# Fitting a minibinder to a DUF3077 domain-containing protein

## The target and its site

Our target was a DUF3077 domain-containing protein, and the sequence used may represent just one domain of it.

Target sequence: MSGVITHAYTPWLNVDVMSEQECRAALKDLLQEAFAKDQQLIELKIGSHKLNDMLVKLLDLFISENYSKLHAEMKPMAEYLQEQRAAKAARKVH

The site was largely helical. Hydrophobic residues, including Leu51, Met54, Leu55, Leu58, Leu59, Phe62, Met74, Met77 and Leu81, lay alongside Tyr67, His71, Tyr80 and the charged Glu65 and Arg85. Facing them was an 86-residue minibinder with five helices.

Starting binder: SLSLREDTSLMIDAFASQYGGGGNAEFFQSARDELDEMSDEELERYAEIADRAQKDPEYRKQVKEMVKNMSPPILLIFVIIAFLSQ

Predicted starting complex, target first:
Amino acid sequence: MSGVITHAYTPWLNVDVMSEQECRAALKDLLQEAFAKDQQLIELKIGSHKLNDMLVKLLDLFISENYSKLHAEMKPMAEYLQEQRAAKAARKVH
Amino acid sequence: SLSLREDTSLMIDAFASQYGGGGNAEFFQSARDELDEMSDEELERYAEIADRAQKDPEYRKQVKEMVKNMSPPILLIFVIIAFLSQ
């Protein structure tokens, strides 16, 4: 009596009972899934680099004293800050 | 100084509203976490660095090298502090 426990919760993970054709199909599916995940990771890394490049750009504008362009780039964020300060002040008064 | 932490936190939220789609949400949460871990003294030190960089071109060169070594969440916080400190 063999007491060896095998972990076979899905058909494609239990290669000992799969035909050669079933194994080839499962491998193809796993490779396709791995490729799709890799492409997703590449896209996320590109988005992160774009955000970092924007941050470095803003800092360089500040250090080089190009305040006109820095203020233009920061304007939406500065407006949000002013709105939140005003909202907080209004709640405390009332 | 008293409101620097609060204003920095609100600016992180502002950046998140403009850039926070997709995978960037985790980045902005990391920036909030890093800010919470910073002491008031560290925040004021960043403000002093930014102020000196505006006034001293030779120090600007050092700051440019310094920011290459900052993590992106720390870089966001520094840029915000530099903007708020002018």

Every structure and binding outcome here was computed, and none was measured. At each step, a script mutated the working design, meaning the best binder so far, and the variant was compared with it.

## Helix 1 and its neighbors

Step 1 was Y19L+R60F, and here was the deal: it was predicted to bind worse. Binder Tyr19, in helix 1, had rested on target Met54, while Arg60, in helix 4, had touched target Ile63 and formed a salt bridge with Glu65. A ring and a charge went together, and with no reliable pose for the variant, their effects could not be separated.

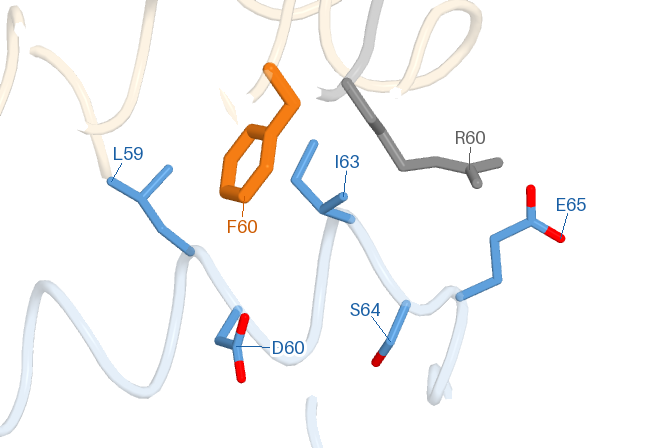
R60F near target Ile63 and Glu65, with the old side chain in gray, the new one in orange and target residues in blue. The close-ups each come from a single predicted structure, whose polar contacts are dashed; the discussion ignores those that don't recur across predictions.

In step 2, the D13H+L76K variant lost predicted affinity. Binder Asp13 had lain against target Tyr80, and Leu76, in helix 5, against target Leu55. The new complex was uncertain, but a charged lysine beside a leucine was a plausible liability.

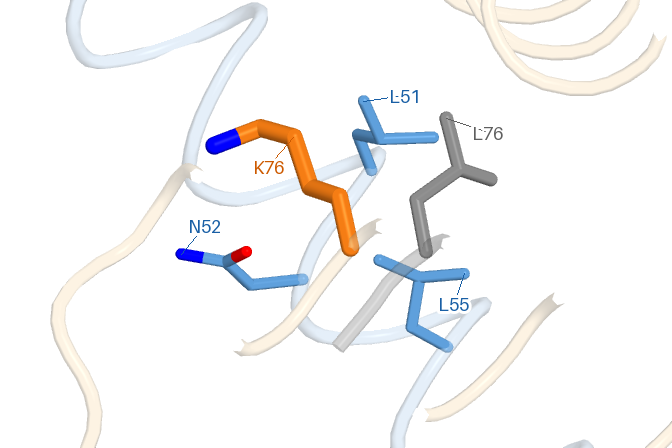
L76K beside target Leu51, Asn52 and Leu55.

With F15L+E37D, in step 3, association was computed to be less favorable. Binder Phe15 had nestled among target Met54, Leu58, Met74 and Met77, whereas Glu37 had no lasting contact. The variant could not be placed confidently, but I suspect leucine filled that hydrophobic hollow less well than the ring.

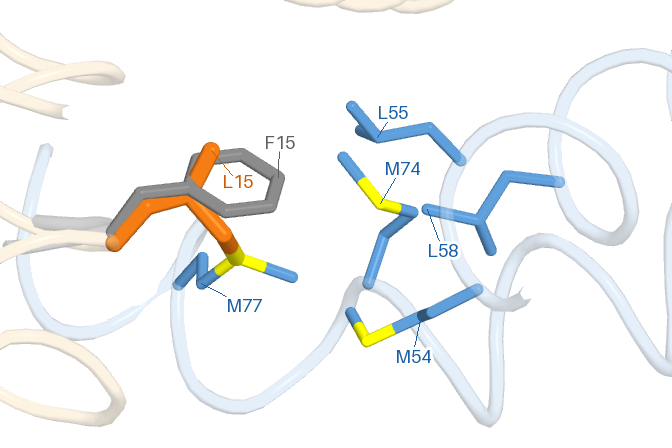
F15L among target Met54, Leu58, Met74 and Met77.

From what the model said, A14L+Y19S, in step 4, likely diminished binding. Binder Ala14 had sat against target Met77 and Tyr80, where leucine might have been crowded. Serine, meanwhile, offered target Met54 far less surface than tyrosine. No clear pose emerged to test either idea.

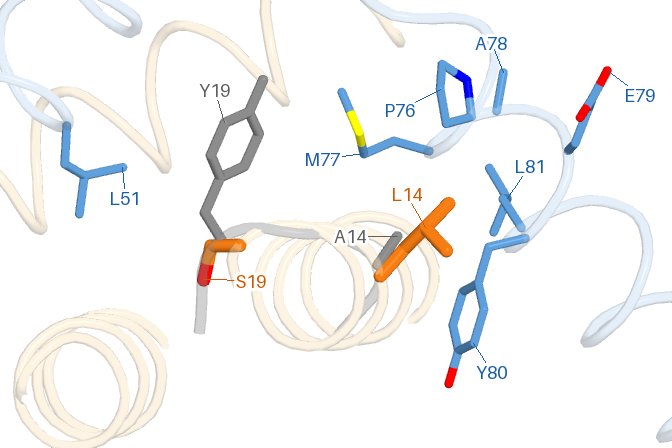
A14L+Y19S laid onto the earlier design's pose, near target Leu51, Met77 and Tyr80.

Step 5 brought M11F+D13E+F15L+N24L, which underperformed the working design in predicted binding. Binder Met11 had lain along target Met77 and Leu81, and Asn24, in helix 2, had only grazed target Gly47, Ser48 and Leu51. The variant also stiffened position 11, lengthened the acid by target Tyr80 and again removed the ring at 15. Its unresolved pose singled out none of these.

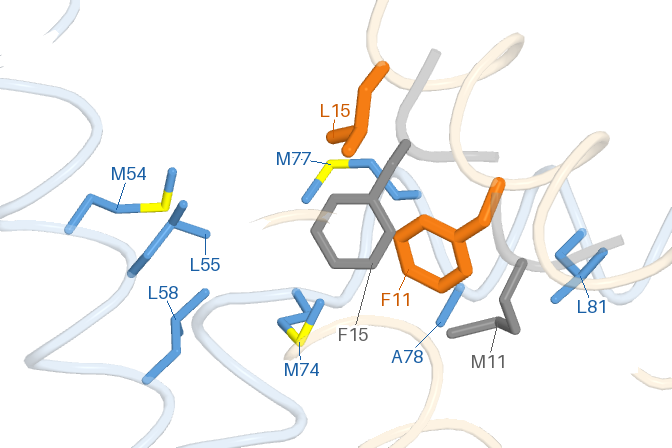
M11F and F15L near target Met54, Met74, Met77 and Leu81.

When A14I+Q54N was introduced in step 6, the predicted verdict was impairment. Isoleucine added branched bulk facing target Met77 and Tyr80, and asparagine shortened binder Gln54, which had reached target Phe62 from helix 3. Crowding or lost reach could have mattered, though the geometry remained unsettled.

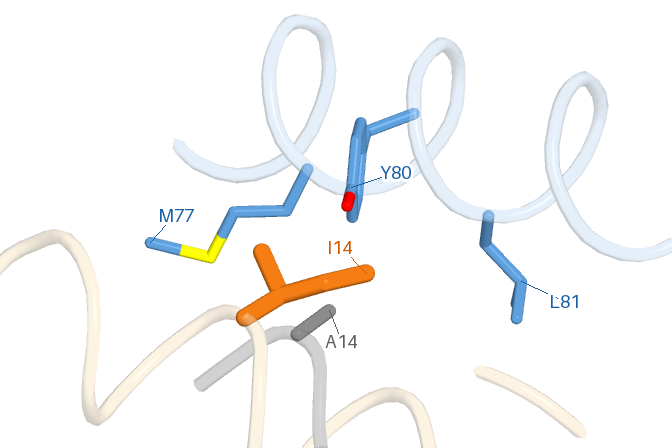
A14I facing target Met77, Tyr80 and Leu81.

## Helix 5 and the hydrophobic center

Step 7 tried L76F+F83Y, and this variant was predicted to bind worse. Binder Phe83 had packed against target His71, Met74 and Ala78. Tyrosine brought a hydroxyl that may have lacked a partner, while phenylalanine at 76 needed more room beside target Leu55. Neither could be checked in a trustworthy pose.

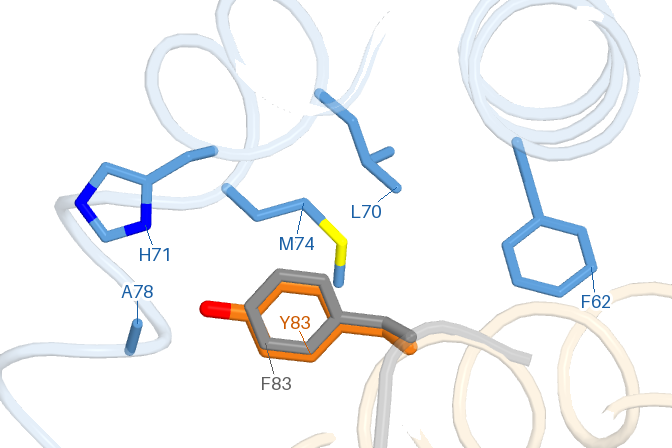
F83Y near target His71, Met74 and Ala78.

In step 8, F15H+F27S+V63L+Q86K lowered the modelled affinity. Binder Phe27 had covered target Leu51, Gln86 had touched target Tyr67 and hydrogen-bonded to His71, and Val63 had no regular partner. The binding mode became unclear. Replacing the phenylalanines at 15 and 27 with smaller, polar residues probably suited these greasy surfaces poorly.

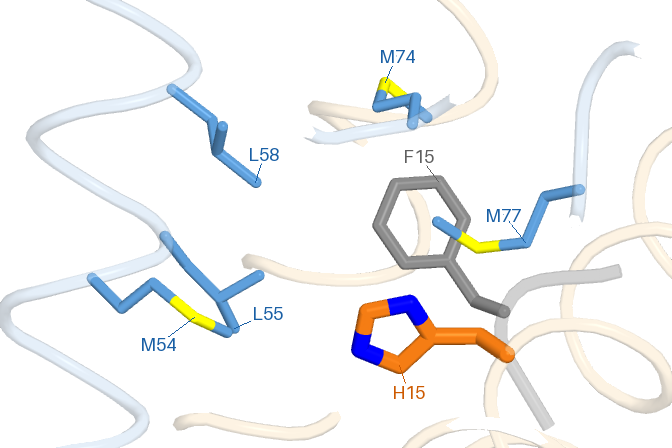
F15H among target Met54, Leu58, Met74 and Met77.

For Q18M+L75A+F83L+L84V, in step 9, predicted association was disfavored relative to the working design. Binder Gln18 had met target Met77, Leu75 had met target Leu55, and Leu84 had just brushed target Leu81. Shrinking positions 75, 83 and 84 may have left helix 5 underpacked, although no dependable structure showed it.

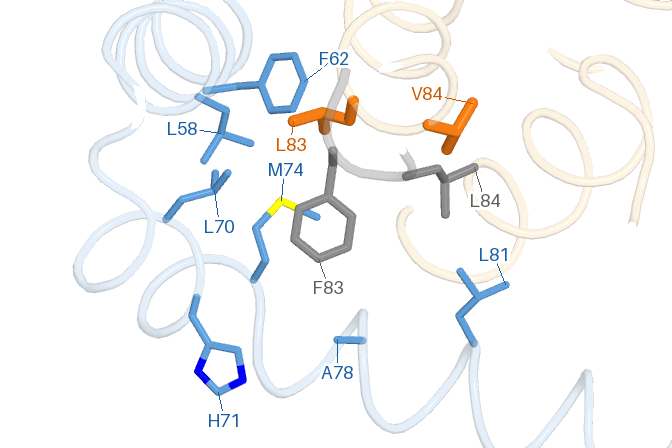
F83L and L84V near target His71, Met74, Ala78 and Leu81.

The model suggested that D7K+F15A+Y19A+Q54K, in step 10, weakened binding. Binder Asp7 had touched target Leu81 and paired with Arg85, so lysine there risked repulsion. The variant also stripped the rings from beside target Met54 and put a charge near target Phe62. Several explanations were available, and no firm pose to choose among them.

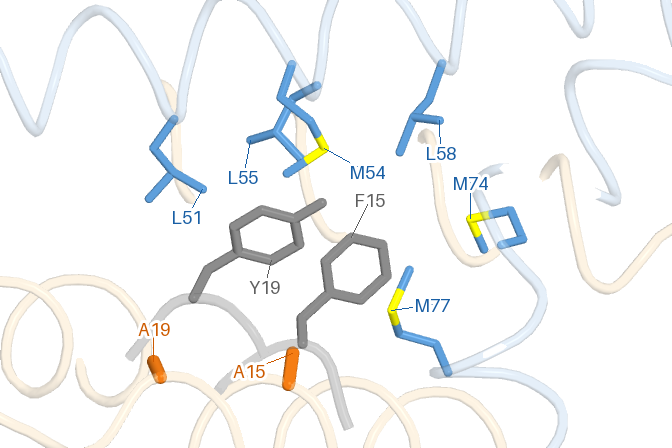
F15A and Y19A laid onto the earlier design's pose, near target Leu51, Met54 and Met77.

The step 11 binder, carrying S1G+L76F, fell behind the working design in computed binding. Binder Ser1 sat at the chain's tip without a steady contact, so suspicion fell on position 76. The arrangement was again uncertain, but a rigid ring may have fitted target Leu55 less well than leucine.

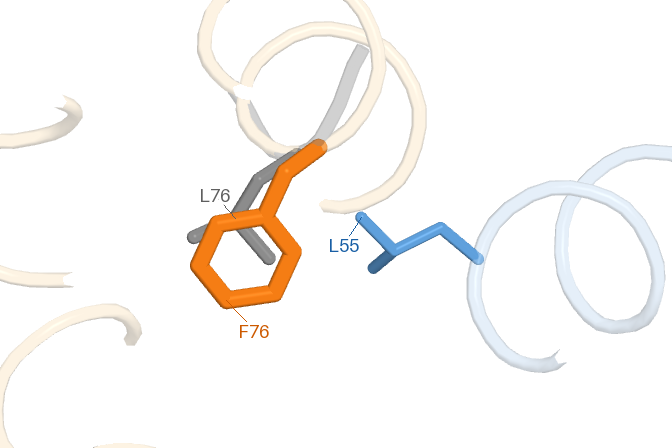
L76F laid onto the earlier design's pose, beside target Leu55.

With F15M+F83I, in step 12, the forecast was impaired binding. Both binder phenylalanines had touched target Met74, from different helices, and their replacements found no convincing pose. Since both remained hydrophobic, I inferred that size or shape mattered at one position at least.

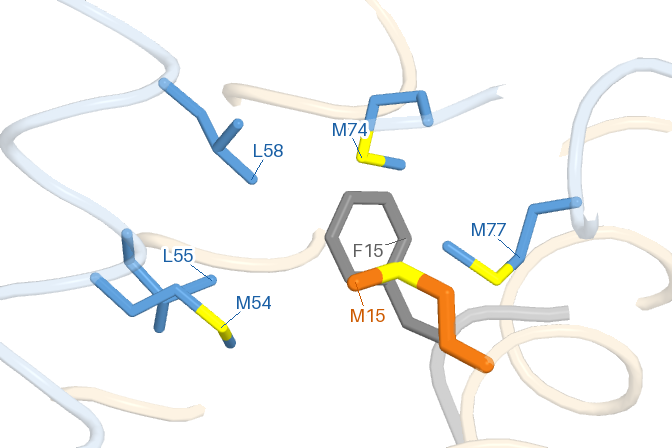
F15M among target Met54, Leu58, Met74 and Met77.

## The edges of the site

Step 13 was E6D+A14I, which was expected to bind less well. Binder Glu6 had formed a salt bridge with target Lys88, and aspartate kept the charge with less reach. The pose was unreliable, but every enlargement of binder Ala14 had now accompanied a setback, hinting at limited room by target Met77 and Tyr80.

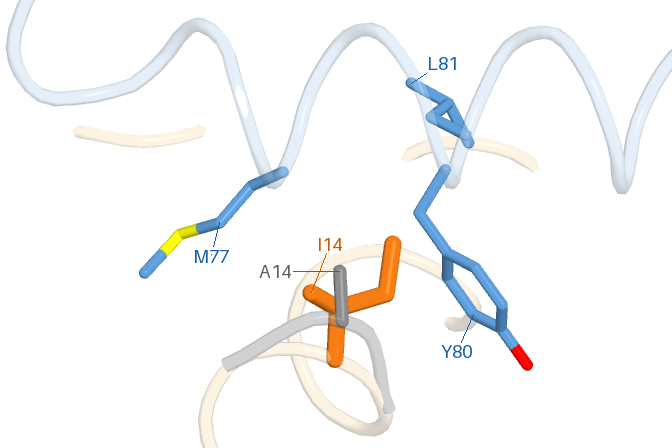
A14I next to target Met77, Tyr80 and Leu81.

In step 14, the D7V+Q54K variant gave up predicted affinity. Valine could not maintain the salt bridge to target Arg85, and lysine again replaced a neutral side chain by target Phe62. Either might have hurt, and the model could not settle on a complex.

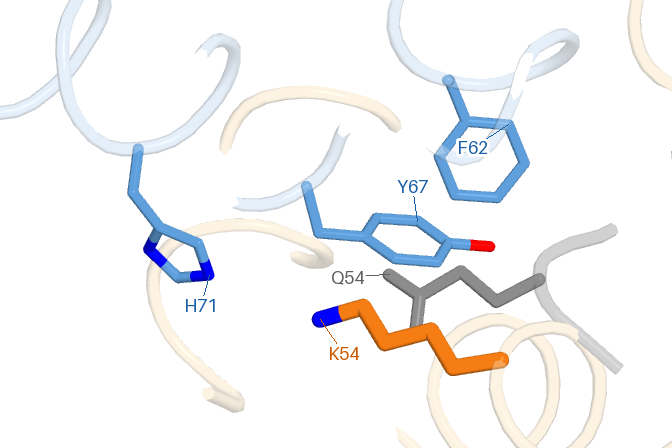
Q54K near target Phe62, Tyr67 and His71.

For D7I+F15A+E42D+A82I, in step 15, computed association was less favorable. Binder Ala82 had sat against target Phe62, while Glu42 had no stable contact. Without a credible pose, crowding at 82 could not be distinguished from losing the acid at 7 or the ring at 15. The starting binder remained the working design.

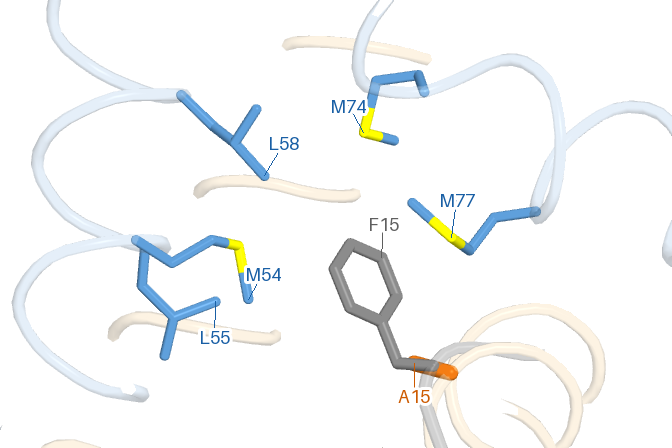
F15A laid onto the earlier design's pose, among target Met54, Leu58, Met74 and Met77.

## Around the target's Phe62 and Met74

According to the model, S17K+V79F, in step 16, greatly enhanced binding. Binder Val79, in helix 5, had touched only target Leu58, but phenylalanine reached Leu59 and Phe62 as well, plausibly filling spare hydrophobic space. Binder Ser17 had lacked a steady partner, whereas lysine lay against target Tyr80, whose ring could suit its long side chain.

Elsewhere, binder Met11 gained target Ala78, and binder Arg60 and Lys64 formed hydrogen bonds to target Tyr67 and the Ile63 backbone, respectively. Binder Glu6, Leu10 and Asp13 stopped packing against target Lys88, Gln84 and Tyr80. Neither mutation was tested alone, and both were carried into the new working design.

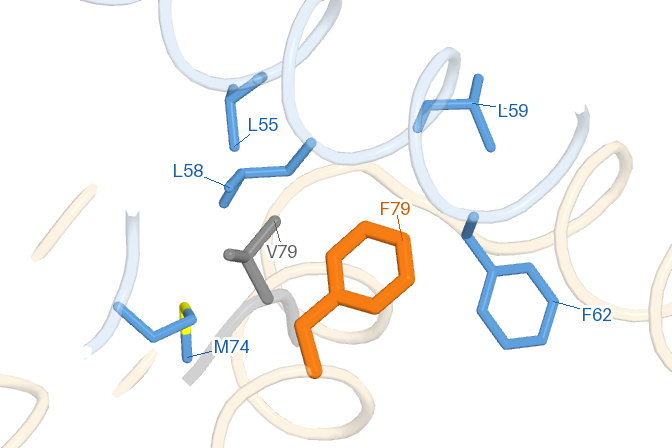
V79F against target Leu58, Leu59 and Phe62.

Step 17 added L76F+F83M, and the variant fell far short of that design in predicted binding. Binder Leu76 had by then only skimmed target Leu55, while Phe83 lay against target His71, Met74, Lys75 and Ala78. No secure pose was found. Methionine may have been a poor substitute for that flat ring, but L76F had appeared in earlier setbacks too, and both mutations were dropped.

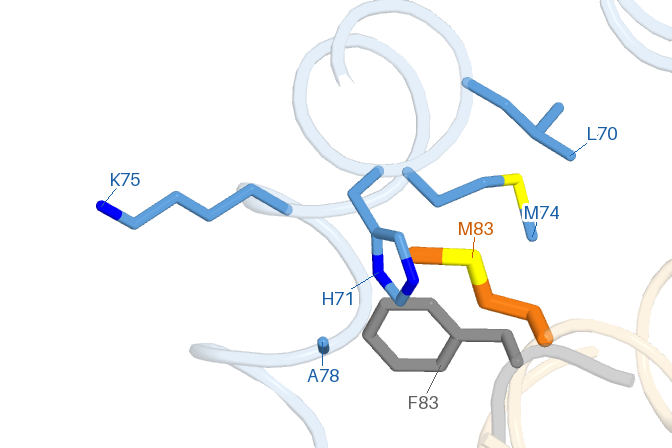
F83M near target His71, Met74, Lys75 and Ala78.

When L10G+F15Y+Q54M+R60F was introduced in step 18, the predicted verdict was improvement. Binder Tyr15 kept phenylalanine's contacts with target Met54, Met74 and Met77. The binder's own Met54 reached target Tyr67, where Gln54 no longer had a consistent partner. Binder Phe60 gave up arginine's salt bridge to target Glu65 and hydrogen bond to Tyr67, and packed against Phe62, Ile63 and Glu65. Binder Gly10 only brushed target Leu81 and Arg85, where leucine had packed on Leu81, so its contacts offered no obvious benefit.

Around these, binder Phe79 gained target Met74, Leu76 settled against target Leu55, and Glu6 made a backbone hydrogen bond with target Arg85. Binder Lys64 lost its hydrogen bond to target Ile63 and its salt bridge to Glu65. Broader nonpolar packing may have outweighed the polar losses, but no mutation could be credited alone. R60F had also appeared in step 1, with the opposite outcome in different company. This time the whole set was kept.

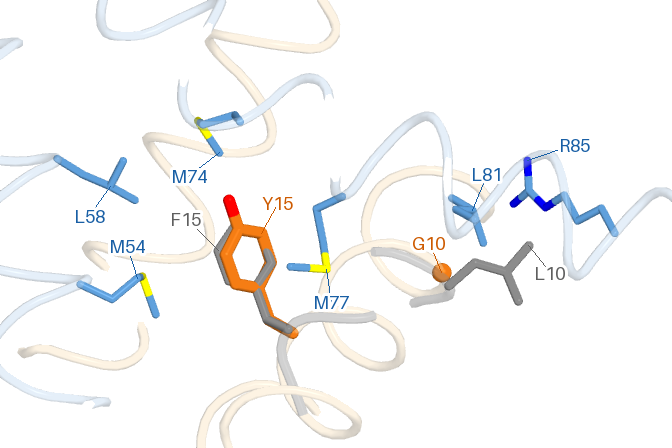
F15Y and L10G near target Met54, Met74, Met77, Leu81 and Arg85.

## The interface as a whole

The best design carried L10G+F15Y+S17K+Q54M+R60F+V79F. It was predicted to bind far better than the starting binder, with a confidently modelled interface.

Final binder: SLSLREDTSGMIDAYAKQYGGGGNAEFFQSARDELDEMSDEELERYAEIADRAMKDPEYFKQVKEMVKNMSPPILLIFFIIAFLSQ

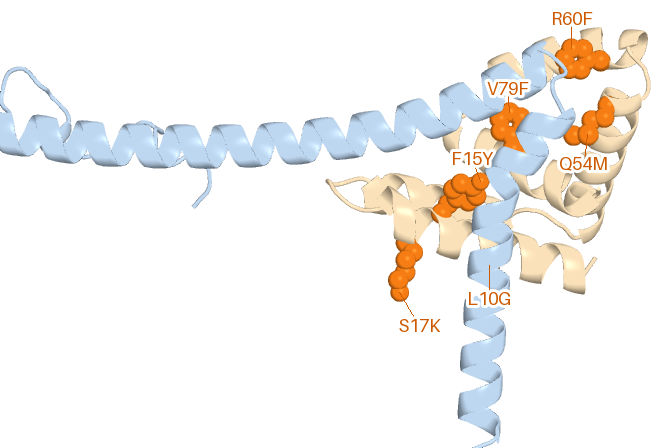
The final complex, with the target in pale blue, the binder in pale orange and the side chains that differ from the start as orange spheres.

So what did this target want? The predictions favored large aromatic side chains across its hydrophobic center: tyrosine or phenylalanine at binder position 15 among the target's methionines, phenylalanine at 79 against target Leu58, Leu59, Phe62 and Met74, and phenylalanine at 83 by target His71 and Ala78. Binder Tyr19, Phe27 and Phe28 covered target Leu51, and binder Met11 lay along target Met77 and Leu81.

Toward the edges, the favored binder had an acid at 7 for target Arg85, lysine at 17 for Tyr80, methionine at 54 for Tyr67 and phenylalanine at 60 for Phe62 and Ile63.

Because mutations always came in groups, the cautions were inferences too. The predictions favored keeping binder position 14 small and 76 a leucine. They argued against shrinking the rings at 15 and 19, replacing Phe83 even with tyrosine, or removing the negative charge at 7.